# Engineering an antibody Fv against a MIP18 family-like protein

The target was a MIP18 family-like domain-containing protein from the TACK group.

Target sequence: MVDKEQVMSELAKVVDPEIGIPITEMNLVDEIDINKNSEVTVKYHLTMPFCPPVFALAIGQDIRRRVSSLEGVTKVTAILSNHQMADEINKRINSS

Starting Fv, with VH and VL each numbered sequentially: VH: DVQLQESGPGLVKPSQSLSLTCSVTGYSITSNQALNWIRQFPGNKLEWMGYILANGNLYYNPSLKNRVSITRDTSKNQFFLKLNSVTAEDTARYYCTRQTGHVPYWGQGTLVTVSA VL: DIVMTQSQKFMSTSVGDRVSITCKASQNVGNYLAWYQQKPGQSPKLLIYSASTRNTGVPDRFTGSGSGTDFTLTINNMKSEDLADYFCQQSALDSWTFGAGTKLELK

A model of the two together, with the target as the first chain:
Amino acid sequence: MVDKEQVMSELAKVVDPEIGIPITEMNLVDEIDINKNSEVTVKYHLTMPFCPPVFALAIGQDIRRRVSSLEGVTKVTAILSNHQMADEINKRINSS
Amino acid sequence: DVQLQESGPGLVKPSQSLSLTCSVTGYSITSNQALNWIRQFPGNKLEWMGYILANGNLYYNPSLKNRVSITRDTSKNQFFLKLNSVTAEDTARYYCTRQTGHVPYWGQGTLVTVSA
Amino acid sequence: DIVMTQSQKFMSTSVGDRVSITCKASQNVGNYLAWYQQKPGQSPKLLIYSASTRNTGVPDRFTGSGSGTDFTLTINNMKSEDLADYFCQQSALDSWTFGAGTKLELK
Repeated sequence: MVDKEQVMSELAKVVDPEIGIPITEMNLVDEIDINKNSEVTVKYHLTMPFCPPVFALAIGQDIRRRVSSLEGVTKVTAILSNHQMADEINKRINSS
Repeated sequence: DVQLQESGPGLVKPSQSLSLTCSVTGYSITSNQALNWIRQFPGNKLEWMGYILANGNLYYNPSLKNRVSITRDTSKNQFFLKLNSVTAEDTARYYCTRQTGHVPYWGQGTLVTVSA
Repeated sequence: DIVMTQSQKFMSTSVGDRVSITCKASQNVGNYLAWYQQKPGQSPKLLIYSASTRNTGVPDRFTGSGSGTDFTLTINNMKSEDLADYFCQQSALDSWTFGAGTKLELK
């Protein structure tokens, strides 16, 4: 079963494309939830709620891609909070 | 002073590939930004073609159906557009742009004509 | 794909007039809406970003308003130098789209 340390290790490879620093070093990861079915939910935010959506999307997609590569993970949901377009971005990130 | 300059062949035959270069001066293309290609057709319609981010992530306009590719050479501070299988409908002025935050900087554009 | 509709292709106006150019998005784009001005032979010039924020150097007679799906660019006290094409553009997601443009012409 995947654990939070394995997920956090993958998240340390996710770089904010606007800032150039790993999102874990920027304290942008708010929550990692792993249920009994090995479904992973990662909640994150950005430094500003008005950041261009292109960068918010890129981070969420990279989270899903990298965490999905972990053996045993069945589903990854990335949830952006405190962004003007959070609902639409979350729908786009998690629709495939 | 930041400048973007498009270059490449002005004439391309149908079914061939269109290849353009954007040369950037005064700013590093590895800095945190989105680097875009946008084209403007006869009749002035604008179409965003795609962008590449500082981390190398790529996003393309779905209407171009994988005909488009964007690459870069960070050692030369250049990024590139390739558009495959061109037709006369791809005749346009092609711009490269750089976006930091909410404000884009536009090149002057280069006209590409697709004609036999 | 988010369709941006500028319903008027041409608008006739006079110097000194108040002119309003509209743009409608096919779905919610929040305030991620930009307005560009383009004169013949020139690259598009950013006027307004984030729906209502004027870019540096843009005269205060240009104002942007709206959010969500309905947006307006207003030119107060129209000047001859404002005769141009005007485009809206959304950047709400990872696929950017432009309106077809509105050309301002003298009466």

All structures and changes in binding described here were predicted by computation, not measured.

## VH G101D

The first variant put aspartate at VH Gly101, a CDR-H3 residue that only grazed target Glu18 and Pro52. Predicted affinity was essentially unchanged, and the parent sequence was kept. Asp101 lay near the like charge of Glu18, and neighbouring VH His102 lost its contacts with target Phe50 and Pro52, apparently at little net cost.

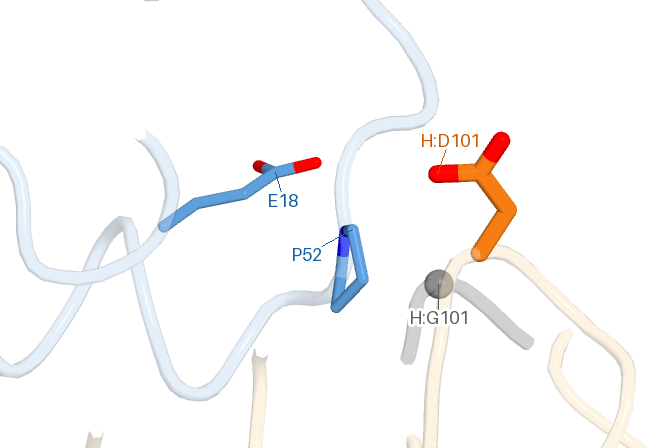
VH G101D near target Glu18 and Pro52, with the old side chain gray, the new one orange and target residues blue. Only one of the repeated predictions is pictured each time, with dashes for its possible hydrogen bonds; the text follows the consensus of the predictions, so the two can differ.

## VH N55D + N57F + Y59G + G101S

In CDR-H2, Asn55 rested against target Pro17, Asn57 brushed Ala58, and Tyr59 had no steady partner. Changing these along with VH Gly101 left the modelled interaction about as strong as before, so the parent sequence stayed. Phe57 packed against target Ala58 and Gln61, and Ser101 hydrogen-bonded to Glu18. However, Asp55 approached the negative charge of target Asp62, and VL Asn31 and Leu93 lost contacts. Gains and losses may have cancelled.

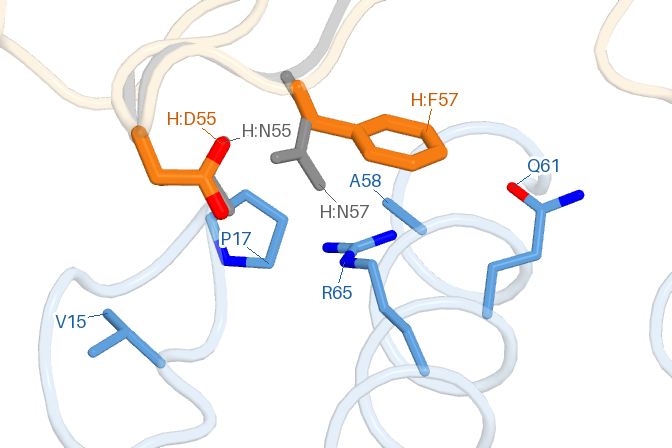
VH N55D + N57F with target Val15, Pro17, Ala58, Gln61 and Arg65.

## VH Q33G

VH Gln33 in CDR-H1 made only glancing contact with target Pro17 and Phe55. The glycine variant was predicted to bind more tightly and became the parent sequence. Gly33 formed a backbone-to-backbone hydrogen bond with Pro17. Removing the side chain probably let the two main chains approach each other.

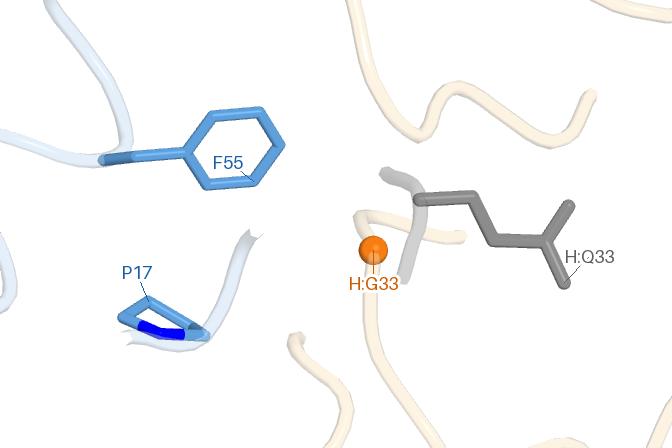
VH Q33G beside target Pro17 and Phe55.

## VH L53W + A54L and VL G30D + D94L

VH Leu53 packed against target Pro17, which VH Ala54 just reached. VL Gly30 skimmed target Gln84 and Met85, while VL Asp94 lay against Leu57 and formed a salt bridge with Arg92. Together, the changes were predicted to impair binding severely and were discarded. No reliable bound structure emerged. Crowding around Pro17 was plausible, but no single change could be blamed.

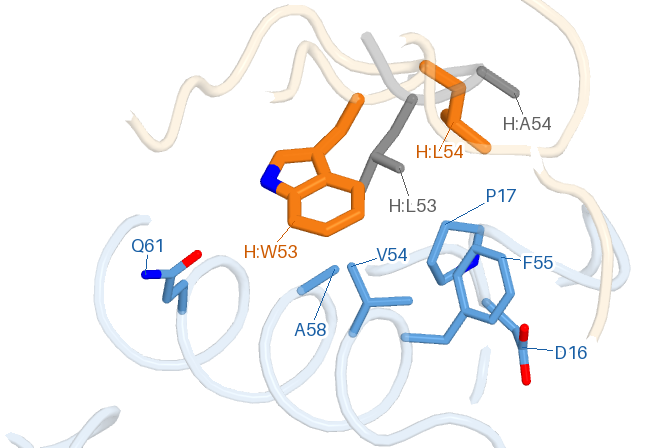
VH L53W + A54L with target Asp16, Pro17, Val54, Phe55, Ala58 and Gln61.

## VH G101W

Tryptophan was next placed at VH Gly101, at the edge of target Glu18 and Pro52. Predicted affinity fell, and glycine was retained. The variant could not be positioned with confidence, though a large, rigid indole may have been hard to accommodate between these target loops.

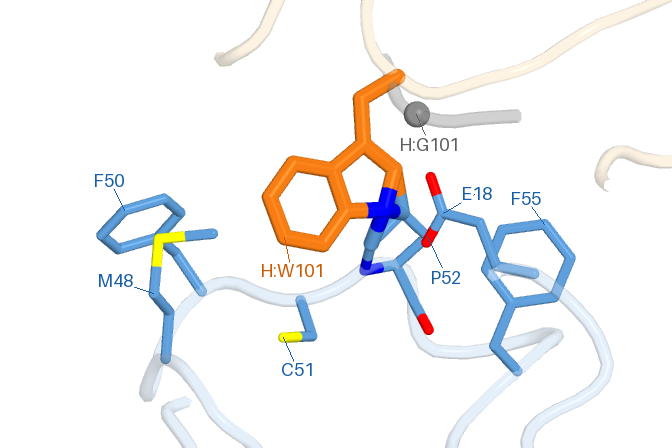
VH G101W among target Glu18, Met48, Phe50, Cys51, Pro52 and Phe55.

## VL L93Y

VL Leu93 in CDR-L3 packed against target Leu57 and Glu88, both in helices. Tyrosine was predicted to destabilize the complex and was not adopted. Its contacts were uncertain, but the longer aromatic side chain may have lacked room against the helices.

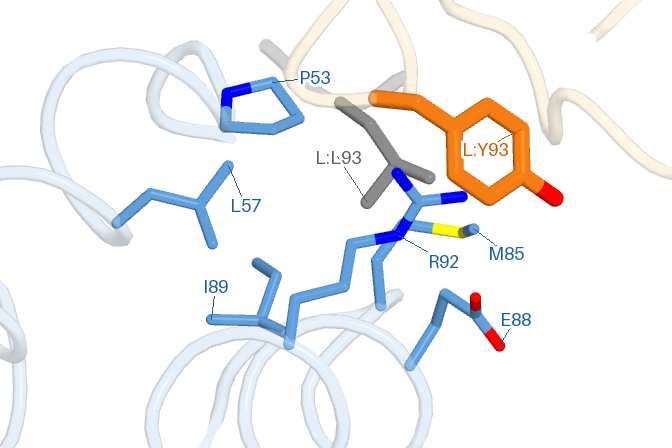
VL L93Y facing target Pro53, Leu57, Met85, Glu88, Ile89 and Arg92.

## VL Y32K

VL Tyr32 in CDR-L1 hydrogen-bonded to target His83 and the backbone of Phe50 and Cys51. It also packed among Phe50, Pro53, His83, Gln84 and Met85. With lysine here, the modelled interaction became much weaker, so the parent sequence stood. No dependable binding geometry was found. Lysine probably gave up the ring's contacts while bringing a positive charge that this site accommodated poorly.

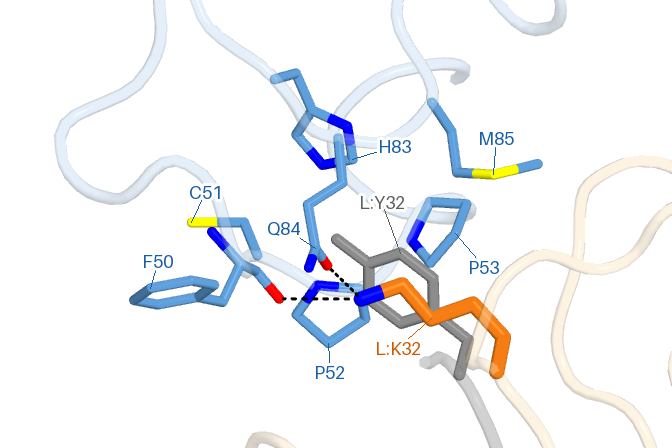
VL Y32K with target Phe50, Cys51, Pro52, Pro53, His83, Gln84 and Met85.

## VH N57F

VH Asn57 had no persistent target contact in the current parent sequence. Phenylalanine, now introduced alone, was predicted to improve binding and was carried forward. The ring lay against target Ala58, Gln61, Asp62 and Arg65. Even polar side chains have nonpolar stems, and covering these along with the alanine likely added useful buried surface.

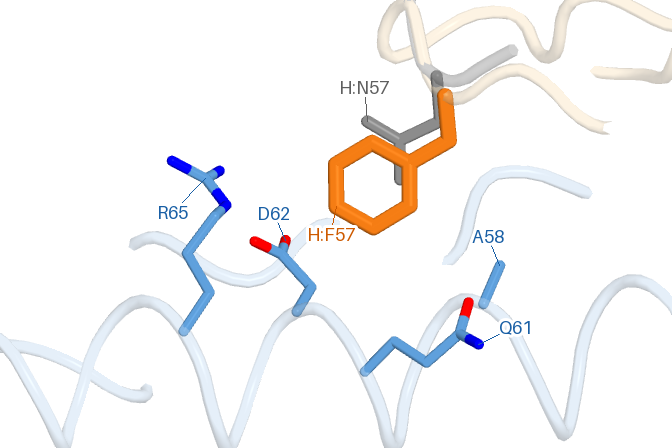
VH N57F alongside target Ala58, Gln61, Asp62 and Arg65.

## VH N32G and VL N31T

VH Asn32 packed against target Glu18 and hydrogen-bonded to its backbone. VL Asn31 bonded to target Gln84 through both backbone and side chain. Predicted affinity rose with the pair of changes, and both entered the parent sequence. Thr31 preserved the hydrogen bonds and added packing against Gln84, whereas Gly32 only brushed Pro17 and Glu18. Threonine's packing or glycine's flexibility could have helped, but their effects were not separated.

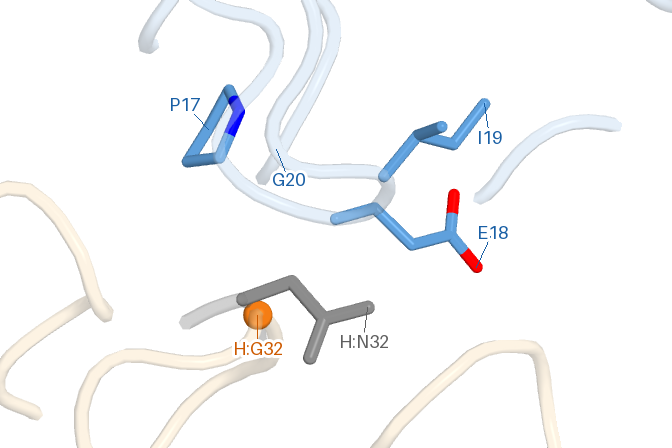
VH N32G next to target Pro17, Glu18, Ile19 and Gly20.

## VL L93E + D94Y

VL Leu93 now rested on target Glu88 and Ile89, and VL Asp94 still touched Leu57 and paired with Arg92. This variant was predicted to bind more weakly and was set aside. Glu93 took over the salt bridge, and Tyr94 packed against Leu57 and Arg92. VH Tyr59 shifted from target Arg92 to Leu57 and Gln61, while VL Asn28 lost its bond to Glu88 and VL Trp96 left Val54. The new contacts apparently did not repay this rearrangement.

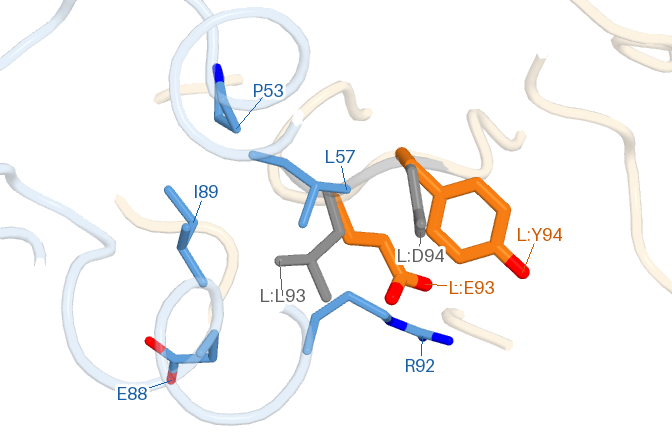
VL L93E + D94Y with target Pro53, Leu57, Glu88, Ile89 and Arg92.

## VH G33F and VL N28G + Y32G + L93V

These changes affected the VH Gly33 bond to target Pro17, the VL Asn28 bond to Glu88, the VL Tyr32 network around Pro53, and VL Leu93 packing on Glu88 and Ile89. They were predicted to destabilize the complex greatly, and none was kept. The binding mode was unresolved. Phenylalanine may have obstructed the backbone approach to Pro17 while the smaller VL residues surrendered contacts.

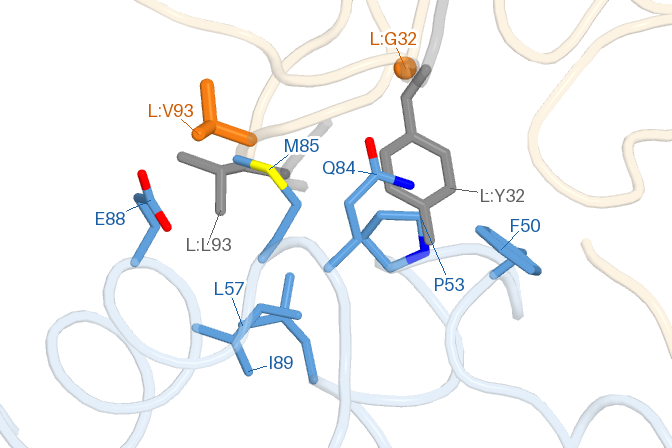
VL Y32G + L93V, laid onto the parent's pose, with target Phe50, Pro53, Leu57, Gln84, Met85, Glu88 and Ile89.

## VH G32E + L53I + Y59H + G101R

VH Gly32 grazed target Pro17 and Glu18, and Leu53 packed against Pro17. VH Tyr59 hydrogen-bonded to target Arg92, and the Gly101 backbone to Glu18. The modelled interaction got weaker, leaving the parent sequence in place. Arg101 formed a salt bridge with Glu18, Glu32 packed against Glu18 and Ile19, and Ile53 reached Ala58 as well as Pro17. Yet His59 found no steady partner, and VH His102 no longer packed against target Pro52. Those losses, or crowding near Glu18, may have outweighed the new ion pair.

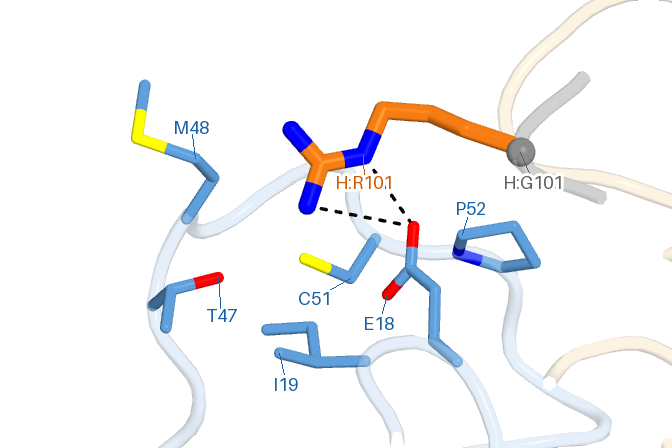
VH G101R with target Glu18, Ile19, Thr47, Met48, Cys51 and Pro52.

## VL D94G

Glycine replaced VL Asp94, the partner of target Leu57 and Arg92. Predicted affinity scarcely moved, and the parent sequence was retained. Gly94 only skimmed target Pro53 and Val54, and VL Trp96 lost its packing on Val54. The salt bridge thus seemed dispensable, perhaps because water competed for both charges.

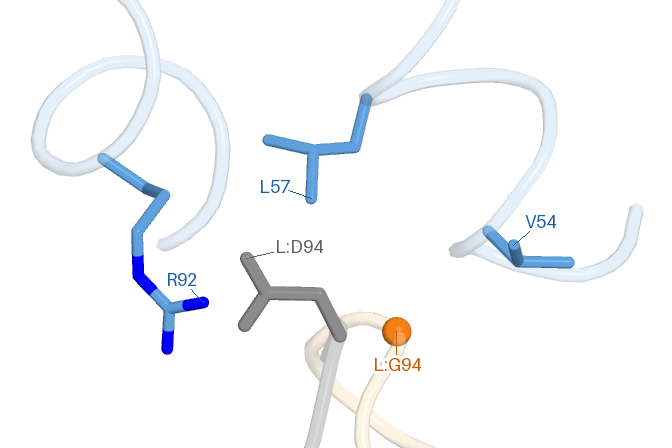
VL D94G near target Val54, Leu57 and Arg92.

## VH P104V

VH Pro104 in CDR-H3 had no lasting contact with the target. Valine was predicted to stabilize the complex and joined the parent sequence. It made no steady contact either, and VL Trp96 lost its packing on target Val54. The contacts did not explain the gain, although releasing proline's backbone constraint might have helped the loop settle.

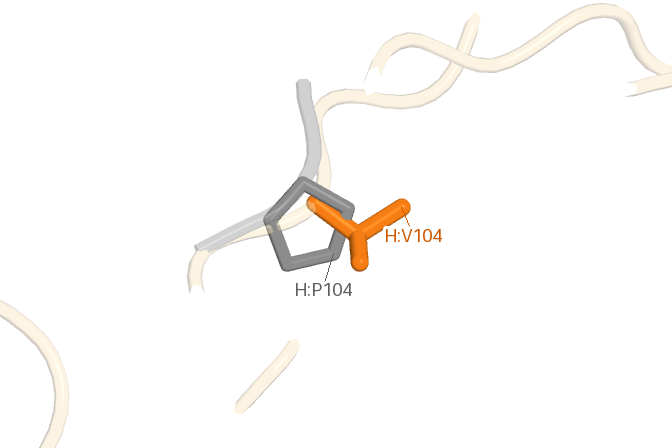
VH P104V, with no target residue close enough to be drawn.

## VH G33R and VL Y32R

Arginine replaced both VH Gly33, bonded to target Pro17, and VL Tyr32, nestled among Phe50, Pro53 and His83 to Met85. Predicted affinity fell sharply, and the variant was dropped. It had no trustworthy bound arrangement. Either change could have been responsible, since one added bulk at a close backbone contact and the other put a positive charge where lysine had fared badly.

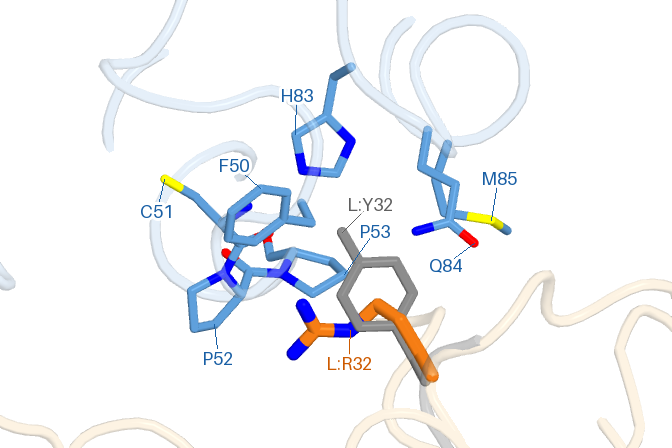
VL Y32R, superimposed on the parent's pose, with target Phe50, Cys51, Pro52, Pro53, His83, Gln84 and Met85.

## VH Y59G and VL Y32E + L93A + D94G

VH Tyr59 by now only brushed target Arg92. VL Tyr32 retained its network around Pro53, Leu93 lay on Glu88 and Ile89, and Asp94 engaged Leu57 and Arg92. The variant was predicted to bind more tightly and became the parent sequence.

VL Glu32 packed against target Pro53 and hydrogen-bonded to Gln84, and VL Ala93 met Arg92. The two glycines made little or no contact. VL Gln27 replaced Asn28 as the partner of target Glu88, and VL Ala92 gained packing on Met85. Meanwhile, VH His102 lost its bond to Phe50, and VL Thr31 its packing on Gln84. Smaller side chains may have let VL settle differently against the target. Tyr32 was evidently replaceable in this setting, although no individual change could be credited.

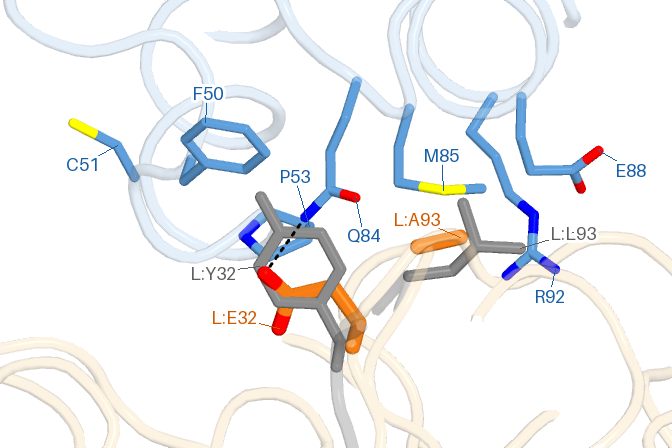
VL Y32E + L93A with target Phe50, Cys51, Pro53, Gln84, Met85, Glu88 and Arg92.

## The final design

The best design overall carried VH N32G + Q33G + N57F + Y59G + P104V and VL N31T + Y32E + L93A + D94G. It was predicted to bind far more tightly than the starting Fv, with a confidently modelled interface.

Final sequence: VH: DVQLQESGPGLVKPSQSLSLTCSVTGYSITSGGALNWIRQFPGNKLEWMGYILANGFLGYNPSLKNRVSITRDTSKNQFFLKLNSVTAEDTARYYCTRQTGHVVYWGQGTLVTVSA VL: DIVMTQSQKFMSTSVGDRVSITCKASQNVGTELAWYQQKPGQSPKLLIYSASTRNTGVPDRFTGSGSGTDFTLTINNMKSEDLADYFCQQSAAGSWTFGAGTKLELK

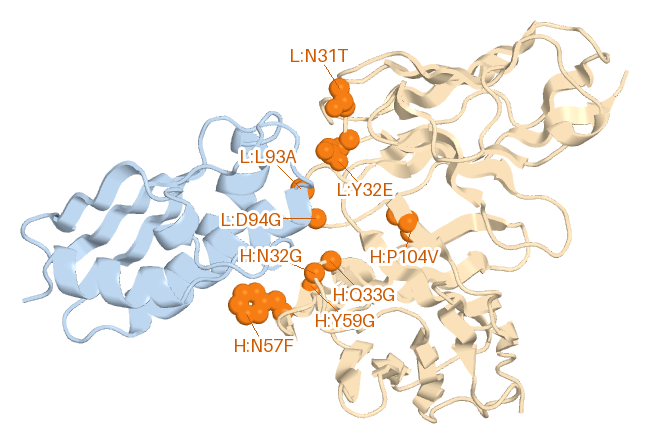
The final complex, with the target pale blue, the Fv pale orange and side chains that differ from the start shown as orange spheres.

## What the predictions favor

Along the target's Pro17–Glu18 loop, the predictions favored backbone hydrogen bonds from glycines at VH 33 and 101. Nonpolar and aromatic side chains covered the neighbouring surface: VH Ala34 and Leu53 on Phe55, Tyr51 on Val54, His102 on Pro52, and Phe57 on Ala58 and Asp62. Away from the contacts, valine was preferred to proline at VH 104.

Target Gln84 and Glu88 suited hydrogen-bonding partners, supplied by VL Thr31, Glu32 and Gln27. Small CDR-L3 residues fitted the rest, with VL Ala92 against Met85, and Ala93 and Ser95 against Arg92. VL 32 accepted tyrosine or, alongside these smaller neighbours, glutamate.

The predictions argued against lysine at VL 32 and large aromatics at VH 101 or VL 93. Arginine at VL 32 and bulk at VH 33 were also suspect, though tested only in combinations. Salt bridges to Glu18 or Arg92 did not ensure a predicted gain, and close backbone fit with well-placed packing appeared to matter more.